Mutating a minibinder against BamC from Aidingimonas

The surface covered by this 68-residue minibinder consisted of one face of a helix, a neighbouring beta strand and the loops at either end of that strand. It belonged to the beta-barrel assembly machine subunit BamC from Aidingimonas. All structures and binding outcomes here were computed, and none was measured.

Target sequence: MKGRFLIPSMLLMLAVTGCTTTPLPEQPRAQVMAVDAGAALQEAALMFADKGYVVRYADADLGRIDAERIGRPAYRVRLEVVEQGDRVLVSFSGRRGSQPIDPVSFDPLLAELQARLGRSP

Starting binder sequence: HPGRLSRRGRRRLRRRMRRALRFQLEIHLMALEYLLNRDPNPSPQTIRIIIAIIINIIITLIMIEAAE

Backbone model:
């Protein structure tokens, strides 16, 4: 191998280290919760309303809610709930204007949602 | 075009769409009731959200009728 593949290998290694020339896609932040999927969707909708979001799309079969907080910039957040037996995987992702929201910034929303679901009668 | 889906598949898709729209309506009504009952003196921002929810309810009802 006379170095014909050295350039592709170096380029692959650089890509693995996180160098990119394109905007990153939305990356989700997820947590497993021992709750009912319908309850998670309903309580998330109330939490969104509390925080000034308006739900734009909701689908119980897909387990999805899209919510938007109007402003400069607008926040567009997607909640997804995937059933995993007696548990659900809850994930948030979204954009602030045109920029993906850092997934770790969703940790407070995940914690609050879990706390709300633990308080429901 | 209908050629992509069988007649049974089209009815299933229509049923799924109507179910999704009714769930969305439920979510909007629930959010509206919650916000109206949370604070007797809502902020201007909360009032804007309530108006947006009412508009979404109207749009969702129109879409439900169109899906019939």
């Amino acid at each position: 191998m006379k170095g014909r593949f050295l350039i592709p290998s170096m380029l692959l290694m650089l890509a693995v280290t996180g160098c990119t020339t394109t905007p990153l896609p939305e990356q989700p932040r997820a947590q497993v919760m021992a709750v009912d999927a319908g309850a998670a969707l309903q309580e998330a909708a109330l939490m969104f309303a509390d925080k000034g979001y308006v739900v734009r799309y909701a689908d119980a079969d897909l387990g999805r809610i899209d919510a938007e907080r109007i402003g400069r910039p607008a926040y567009r957040v997607r909640l997804e709930v995937v059933e995993q037996g007696d548990r659900v995987l809850v994930s948030f992702s979204g954009r602030r204007g045109s920029q993906p929201i850092d997934p770790v910034s969703f940790d407070p929303l995940l914690a609050e949602l879990q706390a709300r679901l633990g308080r429901s009668p | 075009h209908p050629g992509r889906l069988s007649r049974r598949g089209r009815r299933r898709l229509r049923r799924r769409m109507r179910r999704a729209l009714r769930f969305q309506l439920e979510i909007h009504l629930m959010a509206l009731e919650y916000l109206l009952n949370r604070d007797p003196n809502p902020s201007p921002q909360t009032i804007r959200i309530i108006i947006a929810i009412i508009i979404n309810i109207i749009i969702t009802l129109i879409m439900i009728e169109a899906a019939e």

The binder's first helix ran across the target helix, from Leu41 to Asp50, and reached the strand and loop from Val55 to Asp61. Its second helix lay against target Gly52, Val54 and Val55. Each mutant was compared with the parent sequence, meaning the best design at that point, and a mutation was carried forward only where stated.

N56F, in the second helix, left predicted affinity about the same. Binder Asn56 had hydrogen bonded to the backbone of target Val55, whereas phenylalanine rested against target Val54. Binder His28 picked up a hydrogen bond to the Val55 backbone, so the gains may have offset the loss.

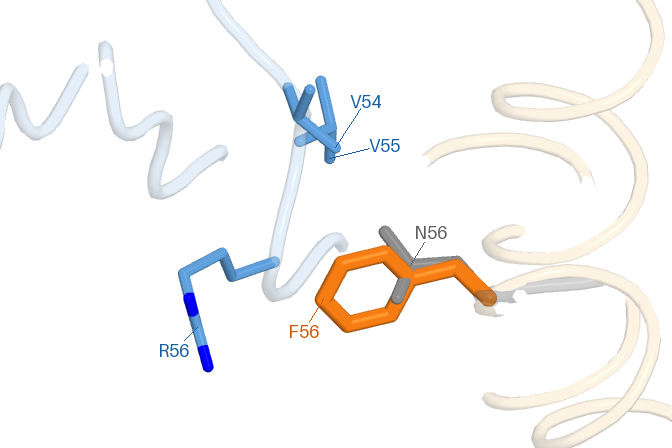
N56F near target Val54, Val55 and Arg56, with the old side chain in gray, the new one in orange and target residues in blue. Dashes in these pictures mark polar contacts in a single prediction; the description keeps to bonds found in a majority of the models.

Y34L, in the first helix, was predicted to weaken binding greatly. Binder Tyr34 had lain against target Leu46 and Asp50 and hydrogen bonded to the latter. With leucine, the model could not place the binder reliably. Leucine is hydrophobic but offers neither a ring nor a polar group, and either could have mattered.

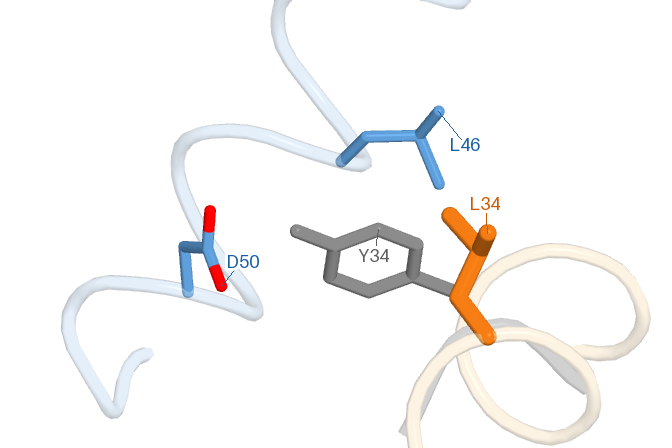
Y34L overlaid on the parent's pose, beside target Leu46 and Asp50.

R38Q made the design far less likely to bind, by the model. Binder Arg38, one turn beyond Tyr34, had formed a salt bridge with target Asp50, and the mutant had no dependable binding pose. Glutamine is shorter and neutral, which suggested that this parent relied on the charge pair.

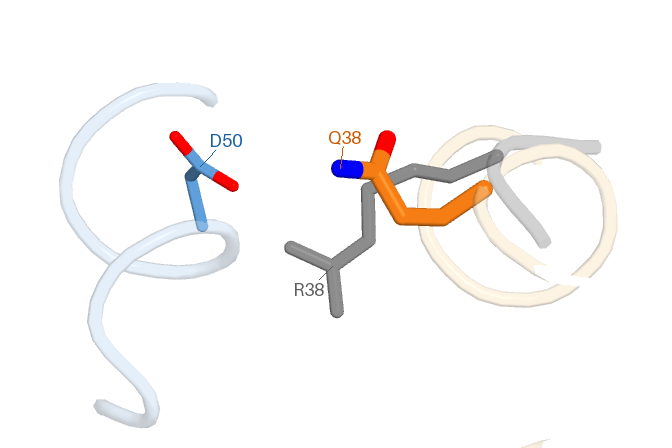
R38Q shown with target Asp50.

With Y34N, predicted affinity was much lower. The tyrosine's contacts with target Leu46 and Asp50 gave way to an uncertain complex. Asparagine can donate a hydrogen bond, but it probably lacked the reach and surface to serve both residues.

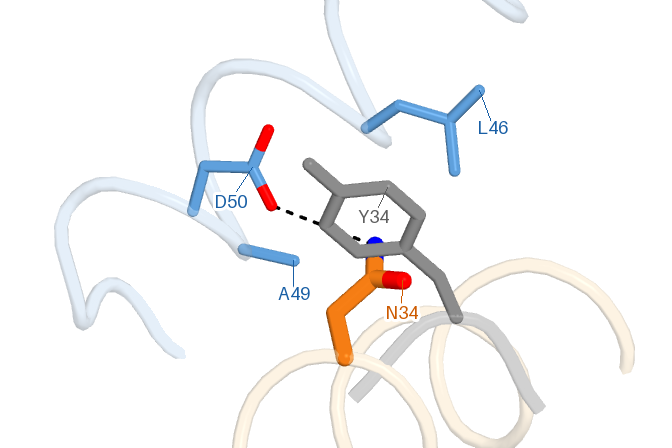
Y34N beside target Leu46, Ala49 and Asp50.

The I49V mutant was expected to be a much stronger binder and became the parent sequence. In the second helix, isoleucine and valine both sat against target Gly52 and Val54, so the contacts did not explain the gain. One possibility is that a side chain smaller by one carbon fitted more comfortably over this loop and strand.

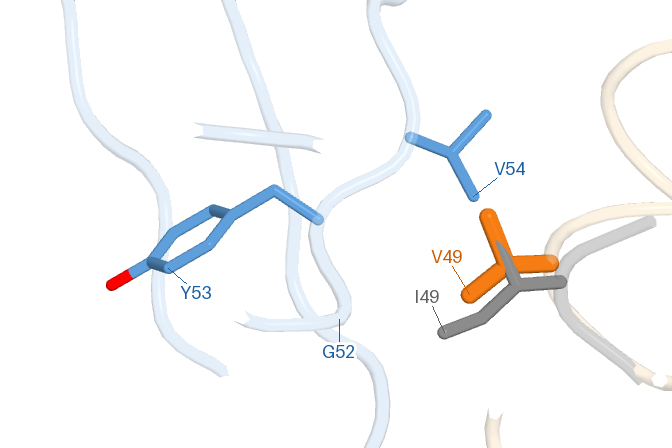
I49V against target Gly52, Tyr53 and Val54.

F23Q sharply lowered predicted affinity. Binder Phe23, in the first helix, had nestled among target Leu41, Ala58, Asp59 and Ala60, where the helix lies beside the end of the strand. The model found no convincing placement with glutamine, whose polar amide was presumably a poor substitute for a broad nonpolar ring.

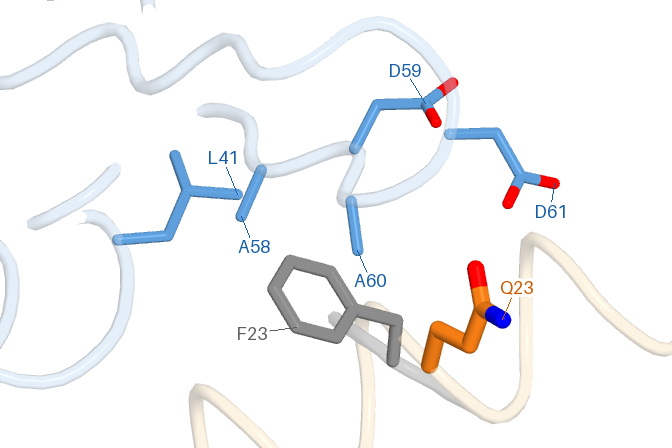
F23Q among target Leu41, Ala58, Asp59, Ala60 and Asp61.

Y34L, now made alongside Val49, was again predicted to weaken binding severely. The parent's tyrosine engaged target Leu46 and Asp50, while the leucine mutant could not be positioned with confidence. The benefit of Val49 apparently did not cover this loss.

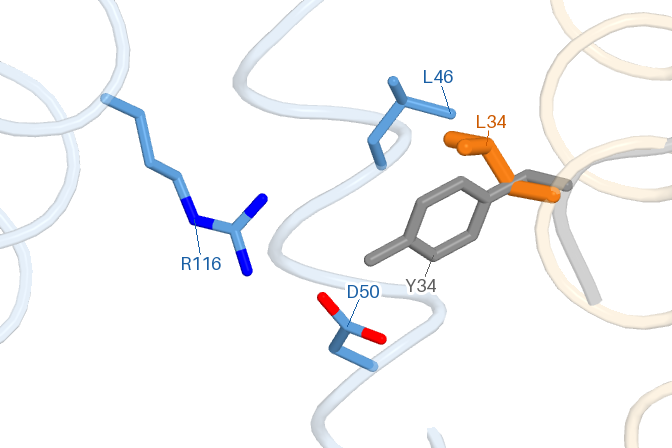
Y34L superimposed on the parent's pose, with target Leu46, Asp50 and Arg116.

F23L left the binder far less likely to bind, according to the model. No reliable pose remained once the ring against target Leu41 and Ala58 to Ala60 was replaced. Since leucine is also nonpolar, the size or flat shape of phenylalanine seemed to matter beyond hydrophobicity alone.

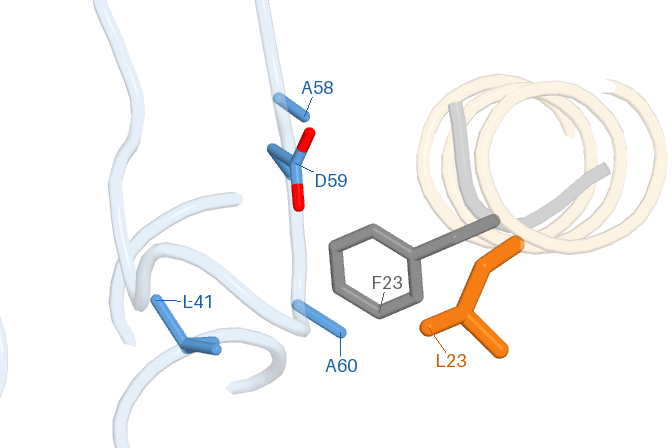
F23L overlaid on the parent's pose, near target Leu41, Ala58, Asp59 and Ala60.

Y34H raised predicted affinity and joined I49V in the parent sequence. Histidine kept the same contacts as tyrosine, touching target Leu46 and Asp50 and hydrogen bonding to Asp50. Both residues combine an aromatic ring with a hydrogen bond donor, which leucine and asparagine do not. That may be why histidine was tolerated, although the contacts did not show why it did better.

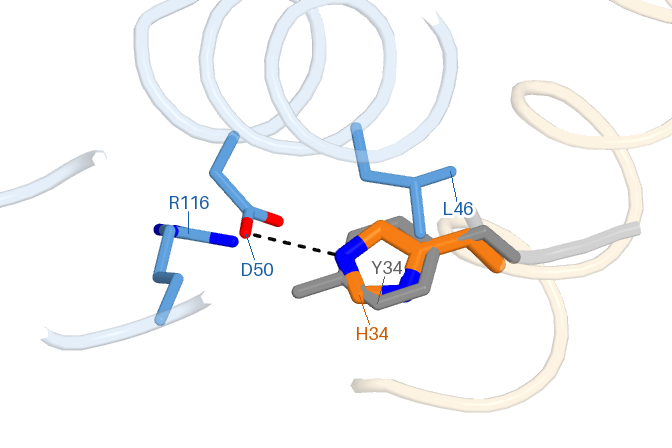
Y34H with target Leu46, Asp50 and Arg116.

A31I was expected to give a weaker binder. In the first helix, Ala31 had only grazed target Leu46 and Ala49, while isoleucine pressed against target Ala45, Ala49 and Val55. However, binder Glu26 lost its hydrogen bond to target Gln42, and binder Ile27 lost contact with Val55. The added bulk may have made its own contacts at the expense of its neighbours'.

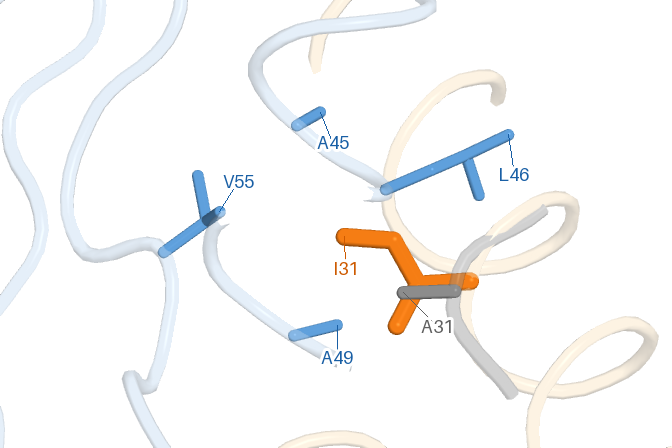
A31I facing target Ala45, Leu46, Ala49 and Val55.

After R38N, predicted affinity was essentially unchanged. Binder Arg38 had made a salt bridge with target Asp50 and a hydrogen bond to its backbone, whereas asparagine made no lasting target contact. The contacts did not explain the contrast with R38Q. The parent, now carrying Val49 and His34, may have depended less on the bridge, but both the background and the replacement differed.

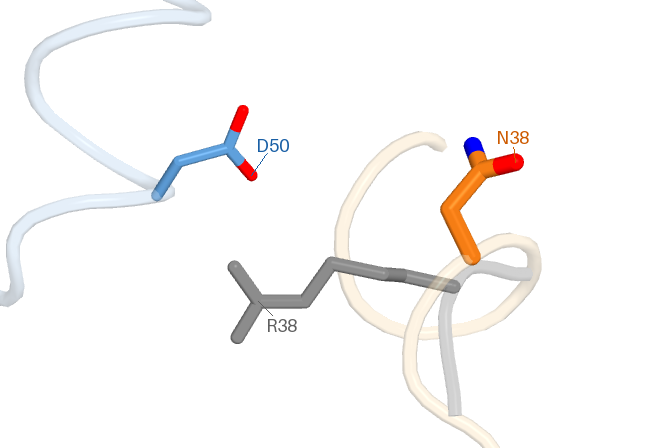
R38N next to target Asp50.

F23V was predicted to weaken binding drastically. The phenylalanine had covered target Leu41 and Ala58 to Ala60, and with valine the binder's placement became uncertain. A short, branched side chain probably could not span that patch, in keeping with the glutamine and leucine results.

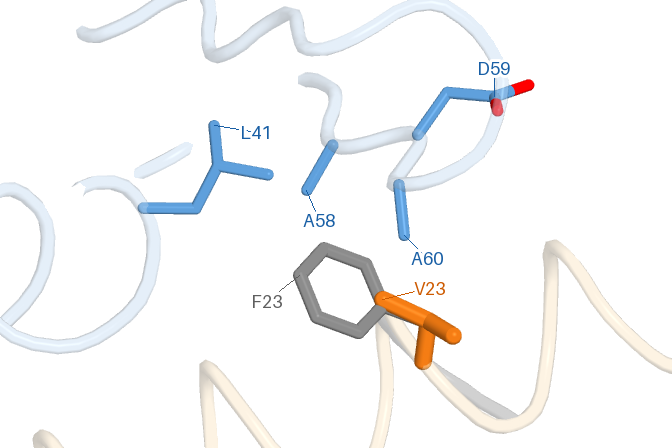
F23V laid over the parent's pose, with target Leu41, Ala58, Asp59 and Ala60.

Q24F made the design more likely to bind, by the model, and was added to the parent sequence. Binder Gln24, in the first helix, had hydrogen bonded to the backbone of target Ala58. Phenylalanine instead lay along target Val55, Arg56 and Tyr57, and binder His28 gained a hydrogen bond to the Val55 backbone. Covering the strand, together with that new bond, seemed to be worth more than the original polar contact.

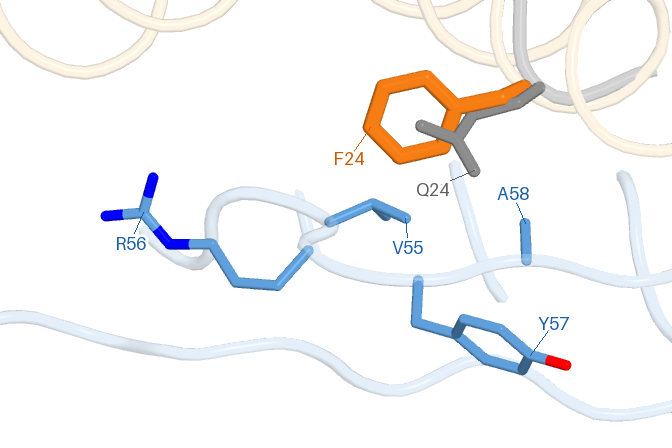
Q24F along target Val55, Arg56, Tyr57 and Ala58.

R38K made little difference to predicted affinity, so arginine stayed. Lysine preserved both the packing and the salt bridge with target Asp50, suggesting that either positive side chain could fill this role.

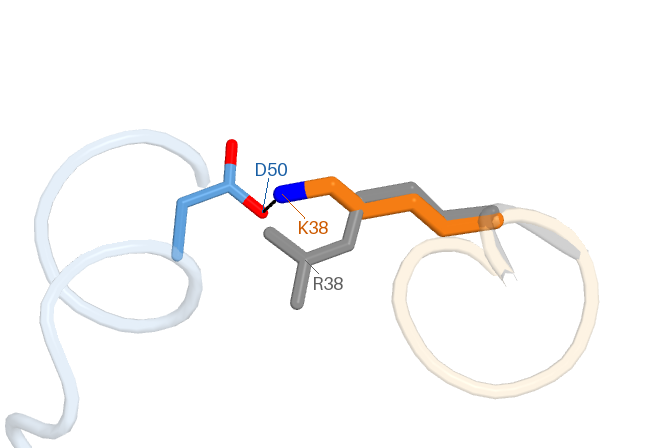
R38K opposite target Asp50.

The Q45E mutant was expected to bind about as well as its parent. Binder Gln45, in the second helix, had touched target Gly52 and hydrogen bonded to the backbone of target Lys51. Glutamate exchanged these contacts for a salt bridge with target Arg69. Charged groups give up favorable interactions with water when they pair, which may be why the trade came out even.

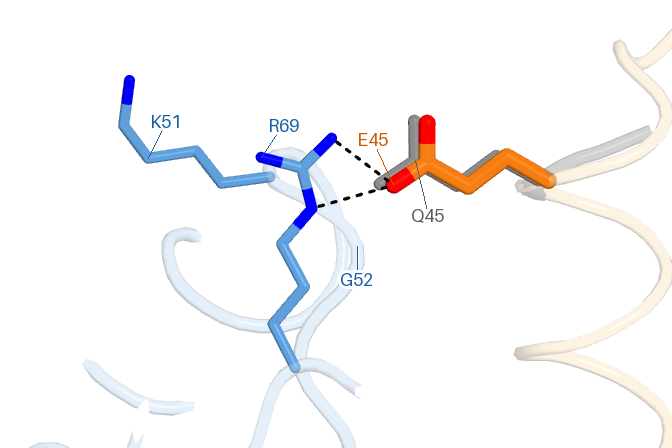
Q45E near target Lys51, Gly52 and Arg69.

F24D brought a large drop in predicted affinity. The ring's contacts with target Val55, Arg56 and Tyr57 disappeared, and aspartate hydrogen bonded to the backbone of target Ala58, as glutamine once had. Binder Ile27 also gained contact with target Gln42. The lost packing was a likely cause, and a negative charge near target Asp59 may have added to the cost.

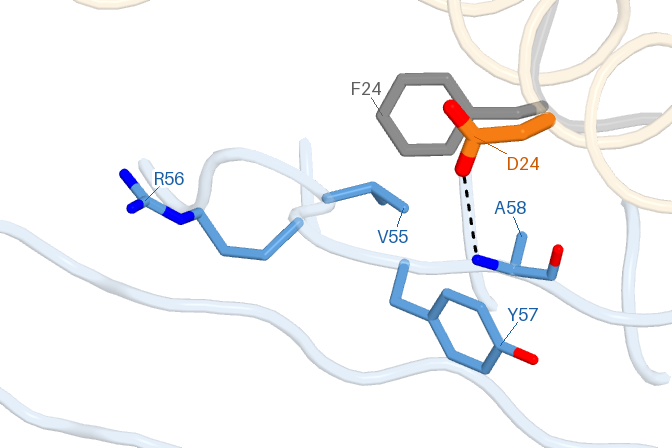
F24D beside target Val55, Arg56, Tyr57 and Ala58.

The best design overall was Q24F+Y34H+I49V. Its interface was modelled with confidence, and it was expected to be a much stronger binder than the starting design.

Final binder sequence: HPGRLSRRGRRRLRRRMRRALRFFLEIHLMALEHLLNRDPNPSPQTIRVIIAIIINIIITLIMIEAAE

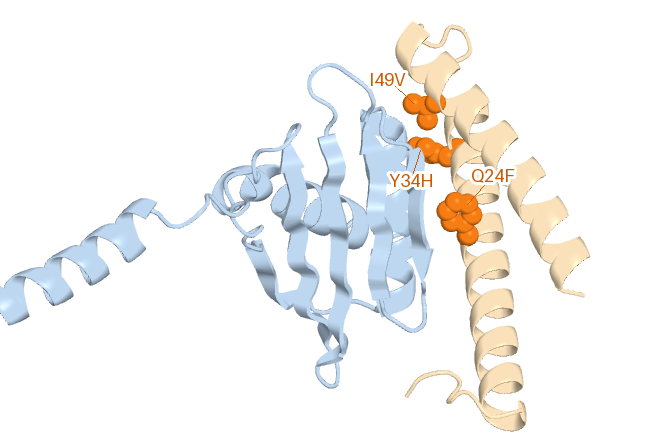
The whole final complex, with the target in pale blue, the binder in pale orange and the side chains of Q24F+Y34H+I49V as orange spheres.

Taken together, the predictions favored three rings on the binder's first helix: Phe23 against target Leu41 and Ala58 to Ala60, Phe24 along target Val55 to Tyr57, and a hydrogen-bonding ring at position 34, preferably histidine, against target Leu46 and Asp50. Smaller side chains were preferred at two other binder positions, with alanine over isoleucine at 31 and valine over isoleucine at 49. Arginine or lysine at 38 paired with target Asp50, though that pairing appeared dispensable in a later parent, and positions 45 and 56 each tolerated a change of contacts.

Around these, binder Ile27, Met30, Leu35 and Ala52 supplied nonpolar packing, Glu26 and His28 added hydrogen bonds, and Arg16 and Arg19 paired with target Asp59 and Asp61, although none of these was tested by mutation. The changes to avoid, by the predictions, were removing the ring at binder position 23 or 34, placing aspartate at 24, and crowding position 31.